The target is a Knr4/Smi1-like domain-containing protein from Nannocystis, possibly a single domain of it. Its binding site combines a helical surface with neighboring strands and loops.

Target sequence: MDYDLADAVAKLKDIFTRRDIPTRFGKAPPAVVDELRNTLRIPSRYRAFLQEADPVDVETVTPTERVRLIPSDRLAVEQRIGEDGWQKNWVVIARSTLRGDLYFLDISRLDAEGDCPVFSVTTGAHSYQPALHASSFEQFLRILATNMEAAA

The starting design is a 66-residue minibinder that meets this site with two helices: DRERRRALRALIRATAREVLTNFRAFLESVEGHPSGSASKQEVKDRFDAFESVARRLAREIEELAQ

In silico complex, binder last:
Amino acid sequence: MDYDLADAVAKLKDIFTRRDIPTRFGKAPPAVVDELRNTLRIPSRYRAFLQEADPVDVETVTPTERVRLIPSDRLAVEQRIGEDGWQKNWVVIARSTLRGDLYFLDISRLDAEGDCPVFSVTTGAHSYQPALHASSFEQFLRILATNMEAAA
Amino acid sequence: DRERRRALRALIRATAREVLTNFRAFLESVEGHPSGSASKQEVKDRFDAFESVARRLAREIEELAQ
Repeated sequence: MDYDLADAVAKLKDIFTRRDIPTRFGKAPPAVVDELRNTLRIPSRYRAFLQEADPVDVETVTPTERVRLIPSDRLAVEQRIGEDGWQKNWVVIARSTLRGDLYFLDISRLDAEGDCPVFSVTTGAHSYQPALHASSFEQFLRILATNMEAAA
Repeated sequence: DRERRRALRALIRATAREVLTNFRAFLESVEGHPSGSASKQEVKDRFDAFESVARRLAREIEELAQ
């Protein structure tokens, strides 16, 4: 995991600790990550995240939002591939447990760092209307941490 | 649908308070940057967090207008 992604993860872990919110990060087995790479084409930076900081039990909390990161062993079953209006290059990586929103990587927009932007959609609408949420997965993690810190 | 609109207005008020909290945190980081108490990364992170919550507020307002 490169320095900037590792720093984003460390800051997220620090805010959970300072707020005394129970969390569990693990390490996804290489075979699991390889299978996800082959089936979902997840980008290299996100694969490194799962290998070193698999979000086994991680949910961020603010007064208006609760965001659960999807662990590696649930990632495949949480996908919406095949649903009407769902694009094949959208990979769900988190969900709002309060609002019903989904957060996804758009893997058609890979950057030089091996990262992708994160969009949000509301489930239950007649059509998916994605909104840009973060320019990268790294930024997504930083936004989650900073929102929790400001809410404290 | 009166109940939906009432709940959405309450959510808008709560989200607006979060916007203000995040904006204040951003301003504090800008004030600390010249003195060296805040990094460029911290200023960027707080602005991005503020912007993220502000975008949520805009979506909630649009939803109310439906």

Every structure and effect described here comes from computation, and none is measured. Edited residues always belong to the binder, and target residues are labelled as such.

The first edit is Thr15→Asp, where the threonine only grazes target Thr64 and Arg99. It sharply impairs predicted binding, leaving no reliable pose. Such faint contacts do not explain the loss, though a charge may be costly to shelter here.

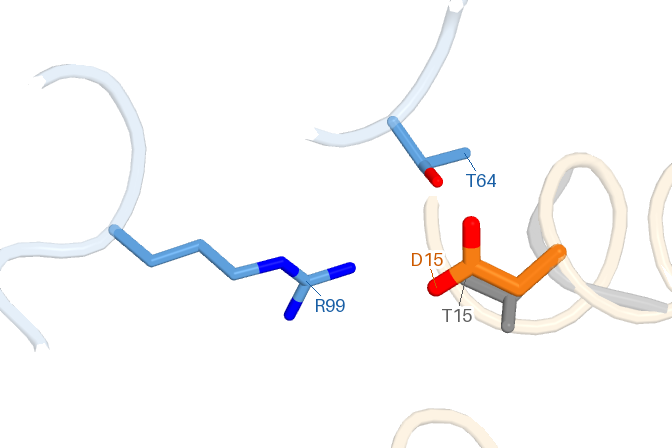
Thr15→Asp near target Thr64 and Arg99, with the old side chain gray, the new one orange and target residues blue. Only one of the repeated predictions is pictured each time, with dashes for its possible hydrogen bonds; the description keeps to bonds found in a majority of the models.

In Ala49→Gly + Arg59→Met, the alanine rests on target Thr146 and the arginine forms a salt bridge with target Asp101. Modelled binding drops steeply, and the binder cannot be placed with confidence. Glycine tends to loosen helices and methionine has no charge, so either could be responsible.

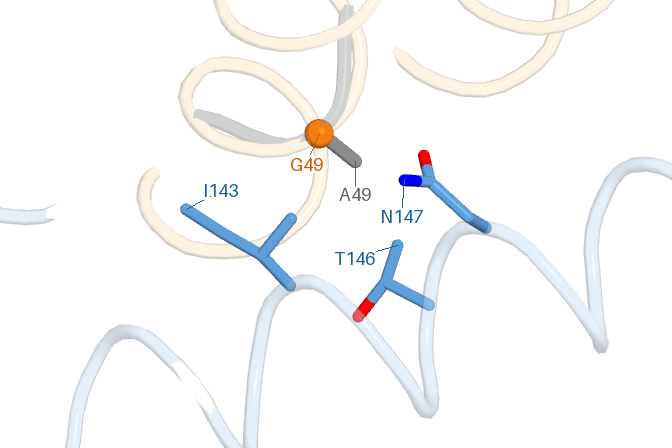
Ala49→Gly with target Ile143, Thr146 and Asn147.

Gln41→Glu + Glu60→Tyr changes a residue that brushes target Arg142 and one that pairs with target Arg99. The variant behaves as a badly compromised binder in the prediction. With no dependable pose, the two effects cannot be separated.

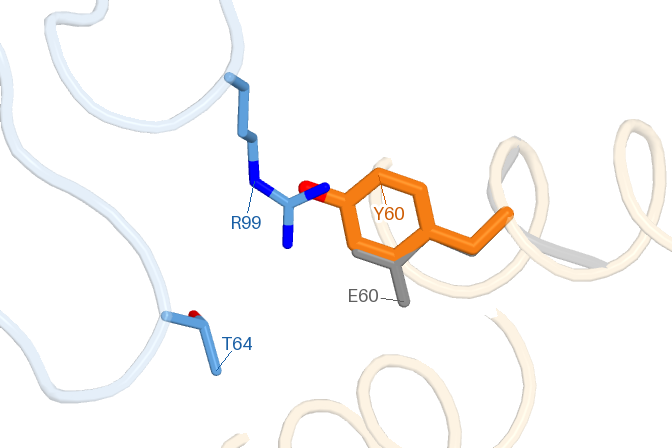
Glu60→Tyr with target Thr64 and Arg99.

Glu18→Phe replaces a side chain that hydrogen-bonds to target Thr62 and Thr64, including the latter's backbone, and lies against target Pro63. Predicted affinity is severely compromised, and the pose becomes uncertain. This design may depend on those hydrogen bonds, which a phenyl ring cannot make.

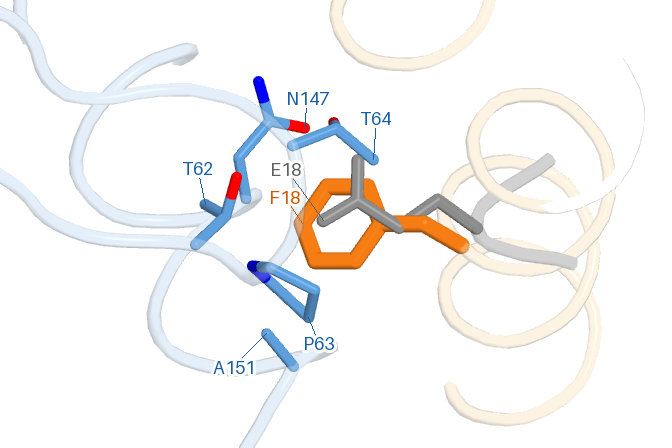
Glu18→Phe with target Thr62, Pro63, Thr64, Asn147 and Ala151.

In Asn22→Ser + Arg55→Lys, the asparagine skims target Asn147 and Ala150, while the arginine hydrogen-bonds to the backbone of target Leu132. The variant is predicted to perform far worse than the running best, with no settled pose. Lysine keeps the charge but lacks arginine's reach, which may contribute.

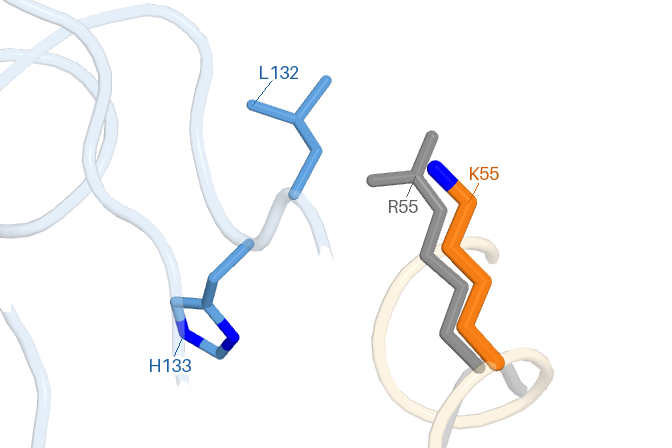
Arg55→Lys with target Leu132 and His133.

Asn22→Asp + Asp48→Phe + Arg55→Thr + Glu60→Ser revisits three positions and adds Asp48, which hydrogen-bonds to target Gln139 and rests on target Ile143. The set greatly impairs computed binding and yields no trustworthy pose. Crowding by the ring at 48 is one of several possible causes.

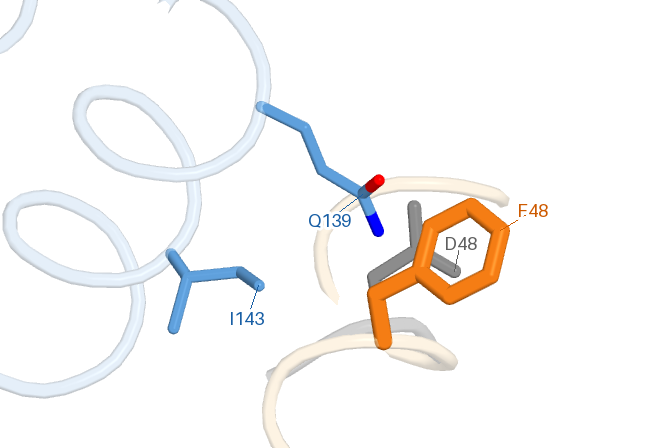
Asp48→Phe with target Gln139 and Ile143.

In Leu11→Val + Asn22→Gly + Arg46→Leu + Glu60→Ala, Leu11 and Arg46 lightly touch target Arg99 and Thr146 respectively, Asn22 skims the target helix, and Glu60 pairs with target Arg99. Predicted binding falls heavily, with no clear placement. Valine and glycine are both poorer helix formers, so the first helix may suffer.

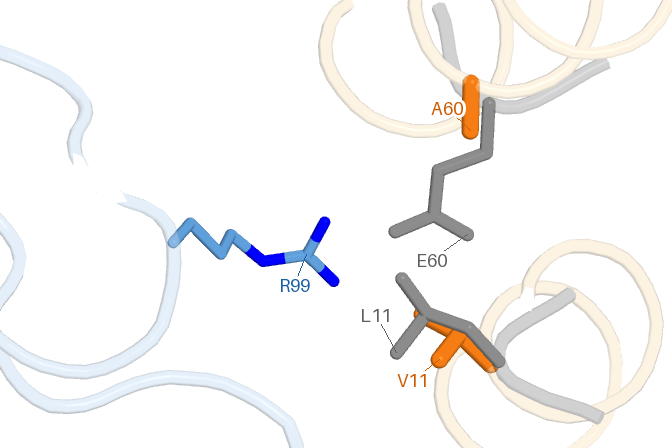
Leu11→Val and Glu60→Ala with target Arg99.

Arg46→Glu + Arg59→Gln removes one arginine at the edge of target Thr146 and another paired with target Asp101. It behaves as a much weaker binder in the model and has no reliable pose. The large shift in charge could matter, but neither edit is isolated.

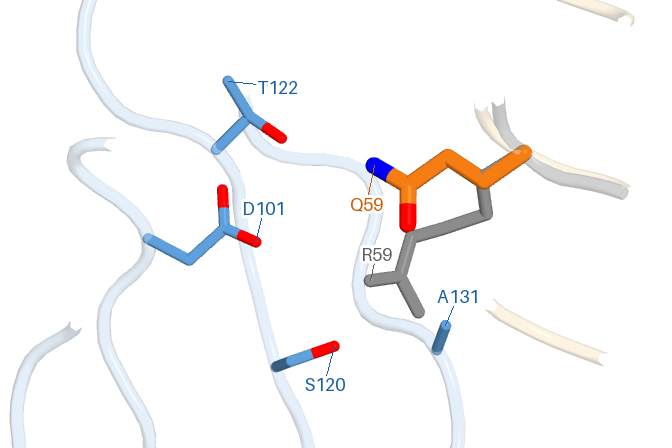
Arg59→Gln with target Asp101, Ser120, Thr122 and Ala131.

Asp48→Val + Ala49→Met alters neighbors that lie against target Gln139, Ile143 and Thr146. Expected affinity is strongly compromised, and the docking is unresolved. A branched side chain beside a long one may not fit where the helices meet.

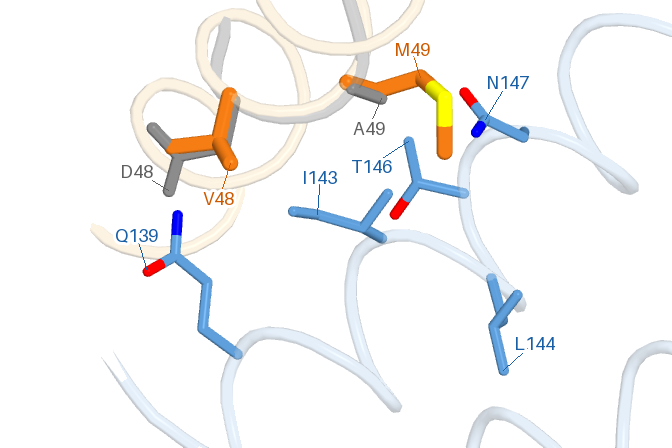
Asp48→Val and Ala49→Met with target Gln139, Ile143, Thr146 and Asn147.

Val19→Ala trims a residue with no consistent target contact. The variant performs far worse than the running best in the prediction, losing a dependable pose. Interface contacts offer no explanation, but the valine may support the binder's own fold.

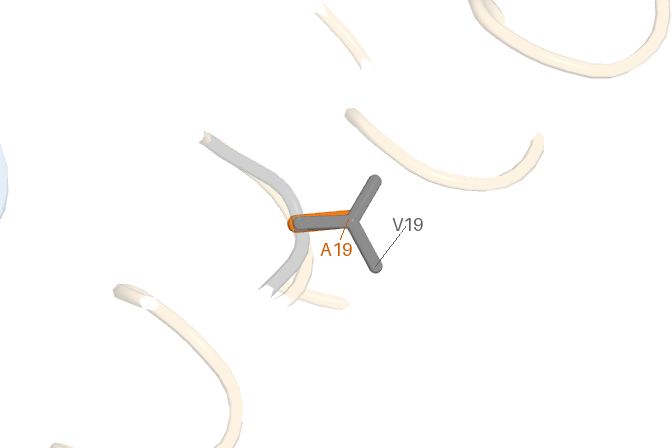
Val19→Ala, with no target residue close enough to draw.

Glu18→Gln + Asn22→Asp + Arg59→Thr + Glu60→Trp changes the residues facing target Thr62 to Thr64, Asn147 and Ala150, Asp101, and Arg99, respectively. It severely impairs modelled binding, and no convincing pose emerges. Several polar contacts are disturbed together, so the cause stays open. The starting design remains the running best.

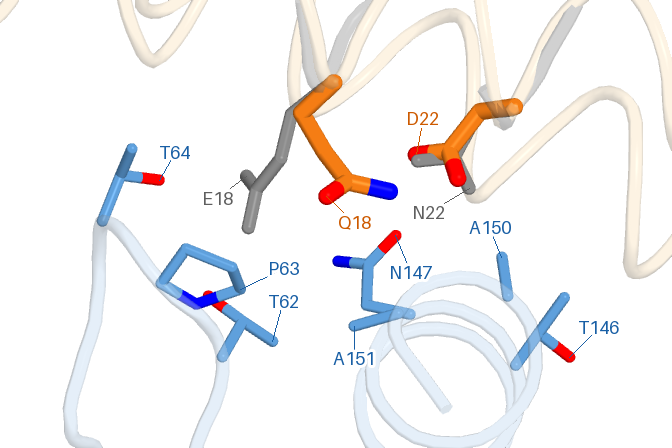
Glu18→Gln and Asn22→Asp with target Thr62, Pro63, Thr64, Asn147 and Ala150.

In Asn22→Leu + Asp48→Ala + Ser52→Ala + Glu60→Leu, the old residues graze target Ala150, hydrogen-bond to target Gln139, rest on target Ile143 and pair with target Arg99, respectively. Predicted binding rises greatly, and all four edits are carried forward. Leu22 now lies on target Ala150, both alanines meet target Ile143, and Ala48 also contacts target Gln139. Leu60 only brushes target Arg99, so its former salt bridge is dispensable here. Helix-favoring, nonpolar side chains probably suit this largely nonpolar face, though no single edit can take the credit.

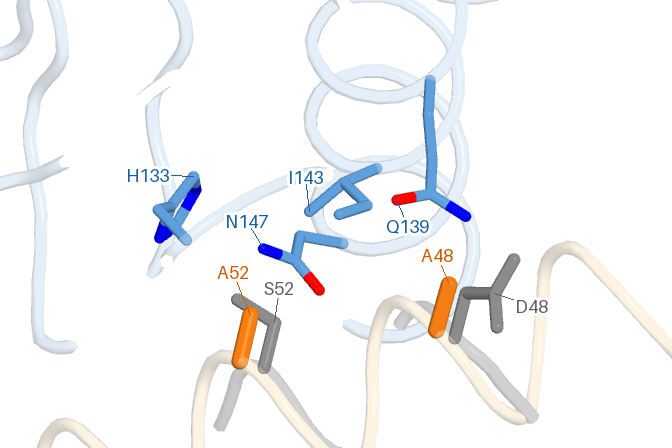
Asp48→Ala and Ser52→Ala with target His133, Gln139, Ile143 and Asn147.

Val53→Asn changes a residue in faint contact with target Asn147. The variant behaves as an improved binder in the model and becomes the running best. Asn53 hydrogen-bonds to target Asn147, probably satisfying a polar group that valine could not.

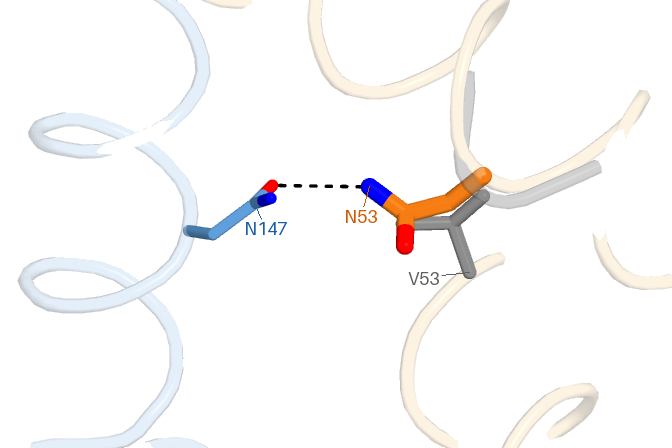
Val53→Asn with target Asn147.

In Glu18→Phe + Pro34→Leu, the glutamate hydrogen-bonds to target Thr64 and the proline has no lasting target contact. Predicted affinity improves, and both edits are kept. Phe18 nestles among target Thr62, Pro63, Asn147, Ala150 and Ala151, while Leu34 makes no regular contact. Binder Asp45 gains a salt bridge to target Lys11, and binder Arg56 gains a hydrogen bond to the backbone of target Thr64, though it nears the like-charged target Arg99. Binder Ala49 loses touch with target Ile143.

Recall that Glu18→Phe alone fared badly in the starting design. The intervening edits may position the ring better, or Leu34 may help indirectly. An edit's value depends on its background.

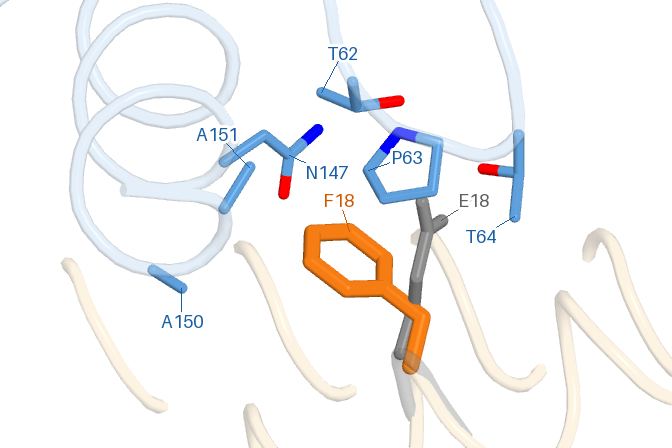
Glu18→Phe with target Thr62, Pro63, Thr64, Asn147, Ala150 and Ala151.

Arg59→His replaces a residue that now hydrogen-bonds to target Ser120 and lies on target Ala131. Modelled binding holds about steady, and the edit is not kept. His59 has no persistent target contact, while binder Arg55 settles against target Leu132. The contacts at 59 therefore seem optional in this background, or are offset by the new one.

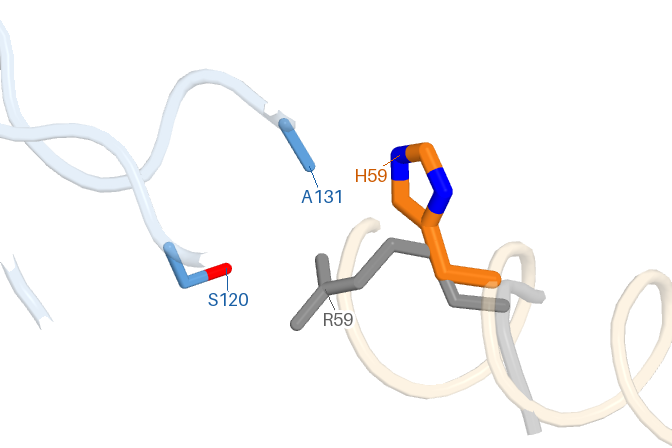
Arg59→His with target Ser120 and Ala131.

In Leu22→Arg + Arg55→Trp + Arg56→Lys + Glu63→Gln, Leu22 covers target Ala150, Arg55 grazes target Leu132, Arg56 engages target Thr64 and Glu65, and Glu63 pairs with target Arg99. The variant is computed to be a much poorer binder, without a credible pose. A charge on a nonpolar patch, added bulk and lost polar contacts could each contribute.

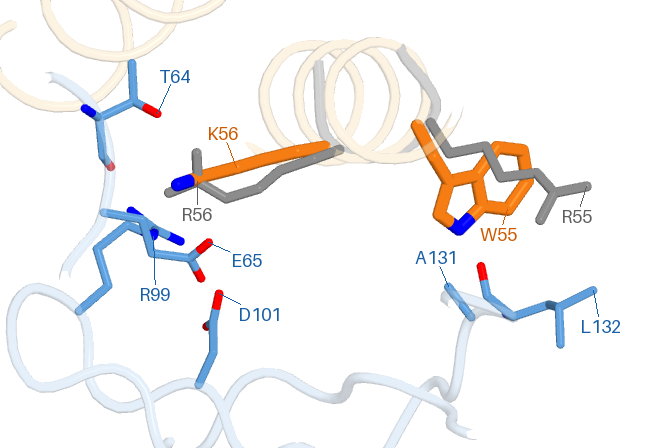
Arg55→Trp and Arg56→Lys with target Thr64, Glu65, Arg99, Asp101, Ala131 and Leu132.

In Leu22→Gln + Asp45→Glu + Ala48→Leu + Ala52→Val, Leu22 rests on target Ala150, Asp45 bridges target Lys11 and Arg142, and both alanines sit on target Ile143. Predicted affinity is heavily compromised. Gln22 trades its packing for a hydrogen bond to target Asn147, and Glu45 holds target Arg142 but loses target Lys11. Leu48 and Val52 both leave target Ile143, touching target Gln139 and His133 respectively. The larger side chains may push the helices apart, and a new salt bridge from binder Arg46 to target Glu149 does not make up the loss.

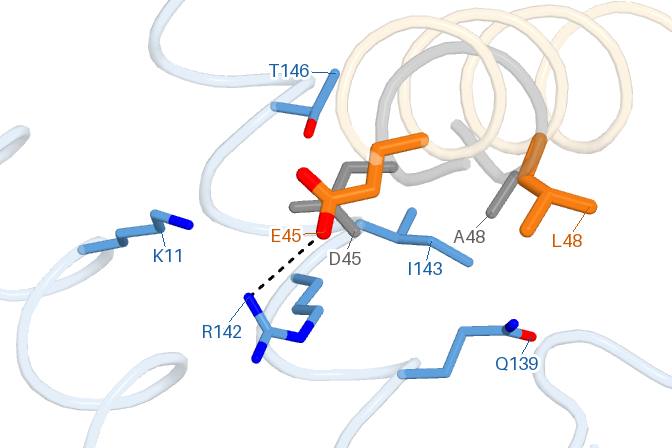
Asp45→Glu and Ala48→Leu with target Lys11, Gln139, Arg142, Ile143 and Thr146.

Glu63→Asp shortens the acid paired with target Arg99. The variant is predicted to perform on par with the running best and is not kept. The salt bridge survives and binder Leu60 leans on target Arg99, while the links from binder Asp45 to target Lys11 and from binder Arg59 to target Ser120 disappear. Either acid apparently serves here.

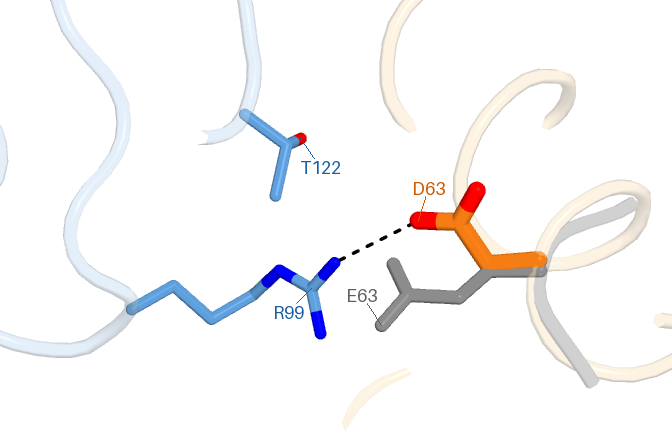
Glu63→Asp with target Arg99 and Thr122.

Asp45→Phe replaces the acid that bridges target Lys11 and Arg142. It drastically impairs predicted binding and leaves no reliable pose. The likely reason is that a bulky, neutral ring cannot satisfy these positive charges.

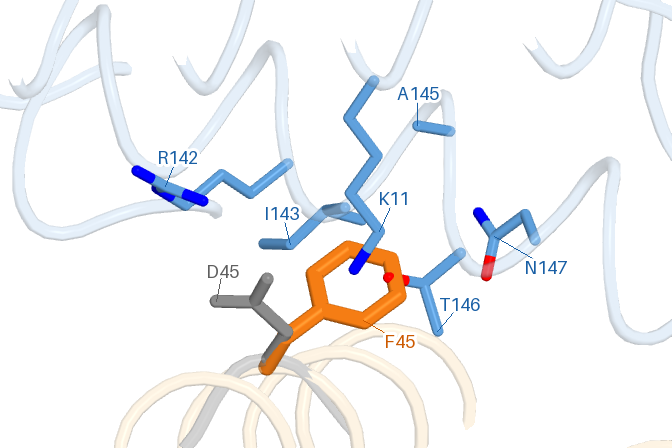
Asp45→Phe with target Lys11, Arg142, Ile143 and Thr146.

The best design overall carries Glu18→Phe + Asn22→Leu + Pro34→Leu + Asp48→Ala + Ser52→Ala + Val53→Asn + Glu60→Leu. Its interface is confidently modelled, and it is predicted to bind far better than the start.

Final sequence: DRERRRALRALIRATARFVLTLFRAFLESVEGHLSGSASKQEVKDRFAAFEANARRLARLIEELAQ

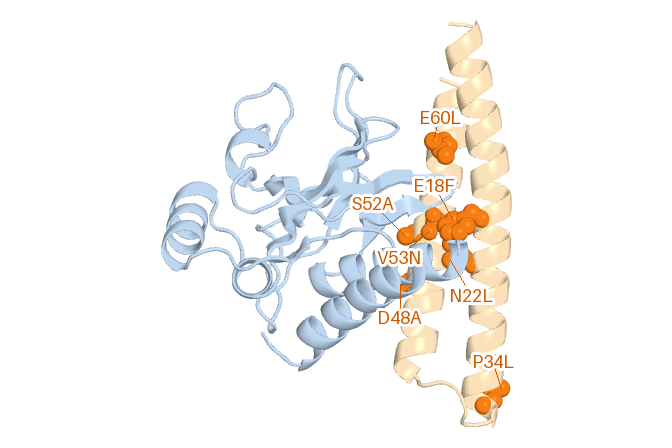
The final complex, with the target pale blue, the binder pale orange and the side chains that differ from the start as orange spheres.

For this target, the predictions favor a close, nonpolar center. Alanines at binder positions 48, 49 and 52 fit against target Ile143 and Thr146, and leucine at 22 covers target Ala150. With that arrangement in place, phenylalanine at 18 suits the pocket between target Pro63 and Ala151. The favored polar partners are asparagine at 53 for target Asn147, aspartate at 45 for target Lys11 and Arg142, arginine at 56 for target Thr64, and either acid at 63 for target Arg99. Position 59 appears more tolerant in the improved design.

The predictions argue against a ring at 45 and, in the starting design, against aspartate at 15 or trimming Val19. They also disfavor bulk at 48, 49 and 52 and a polar residue at 22, although that evidence comes only from combined edits.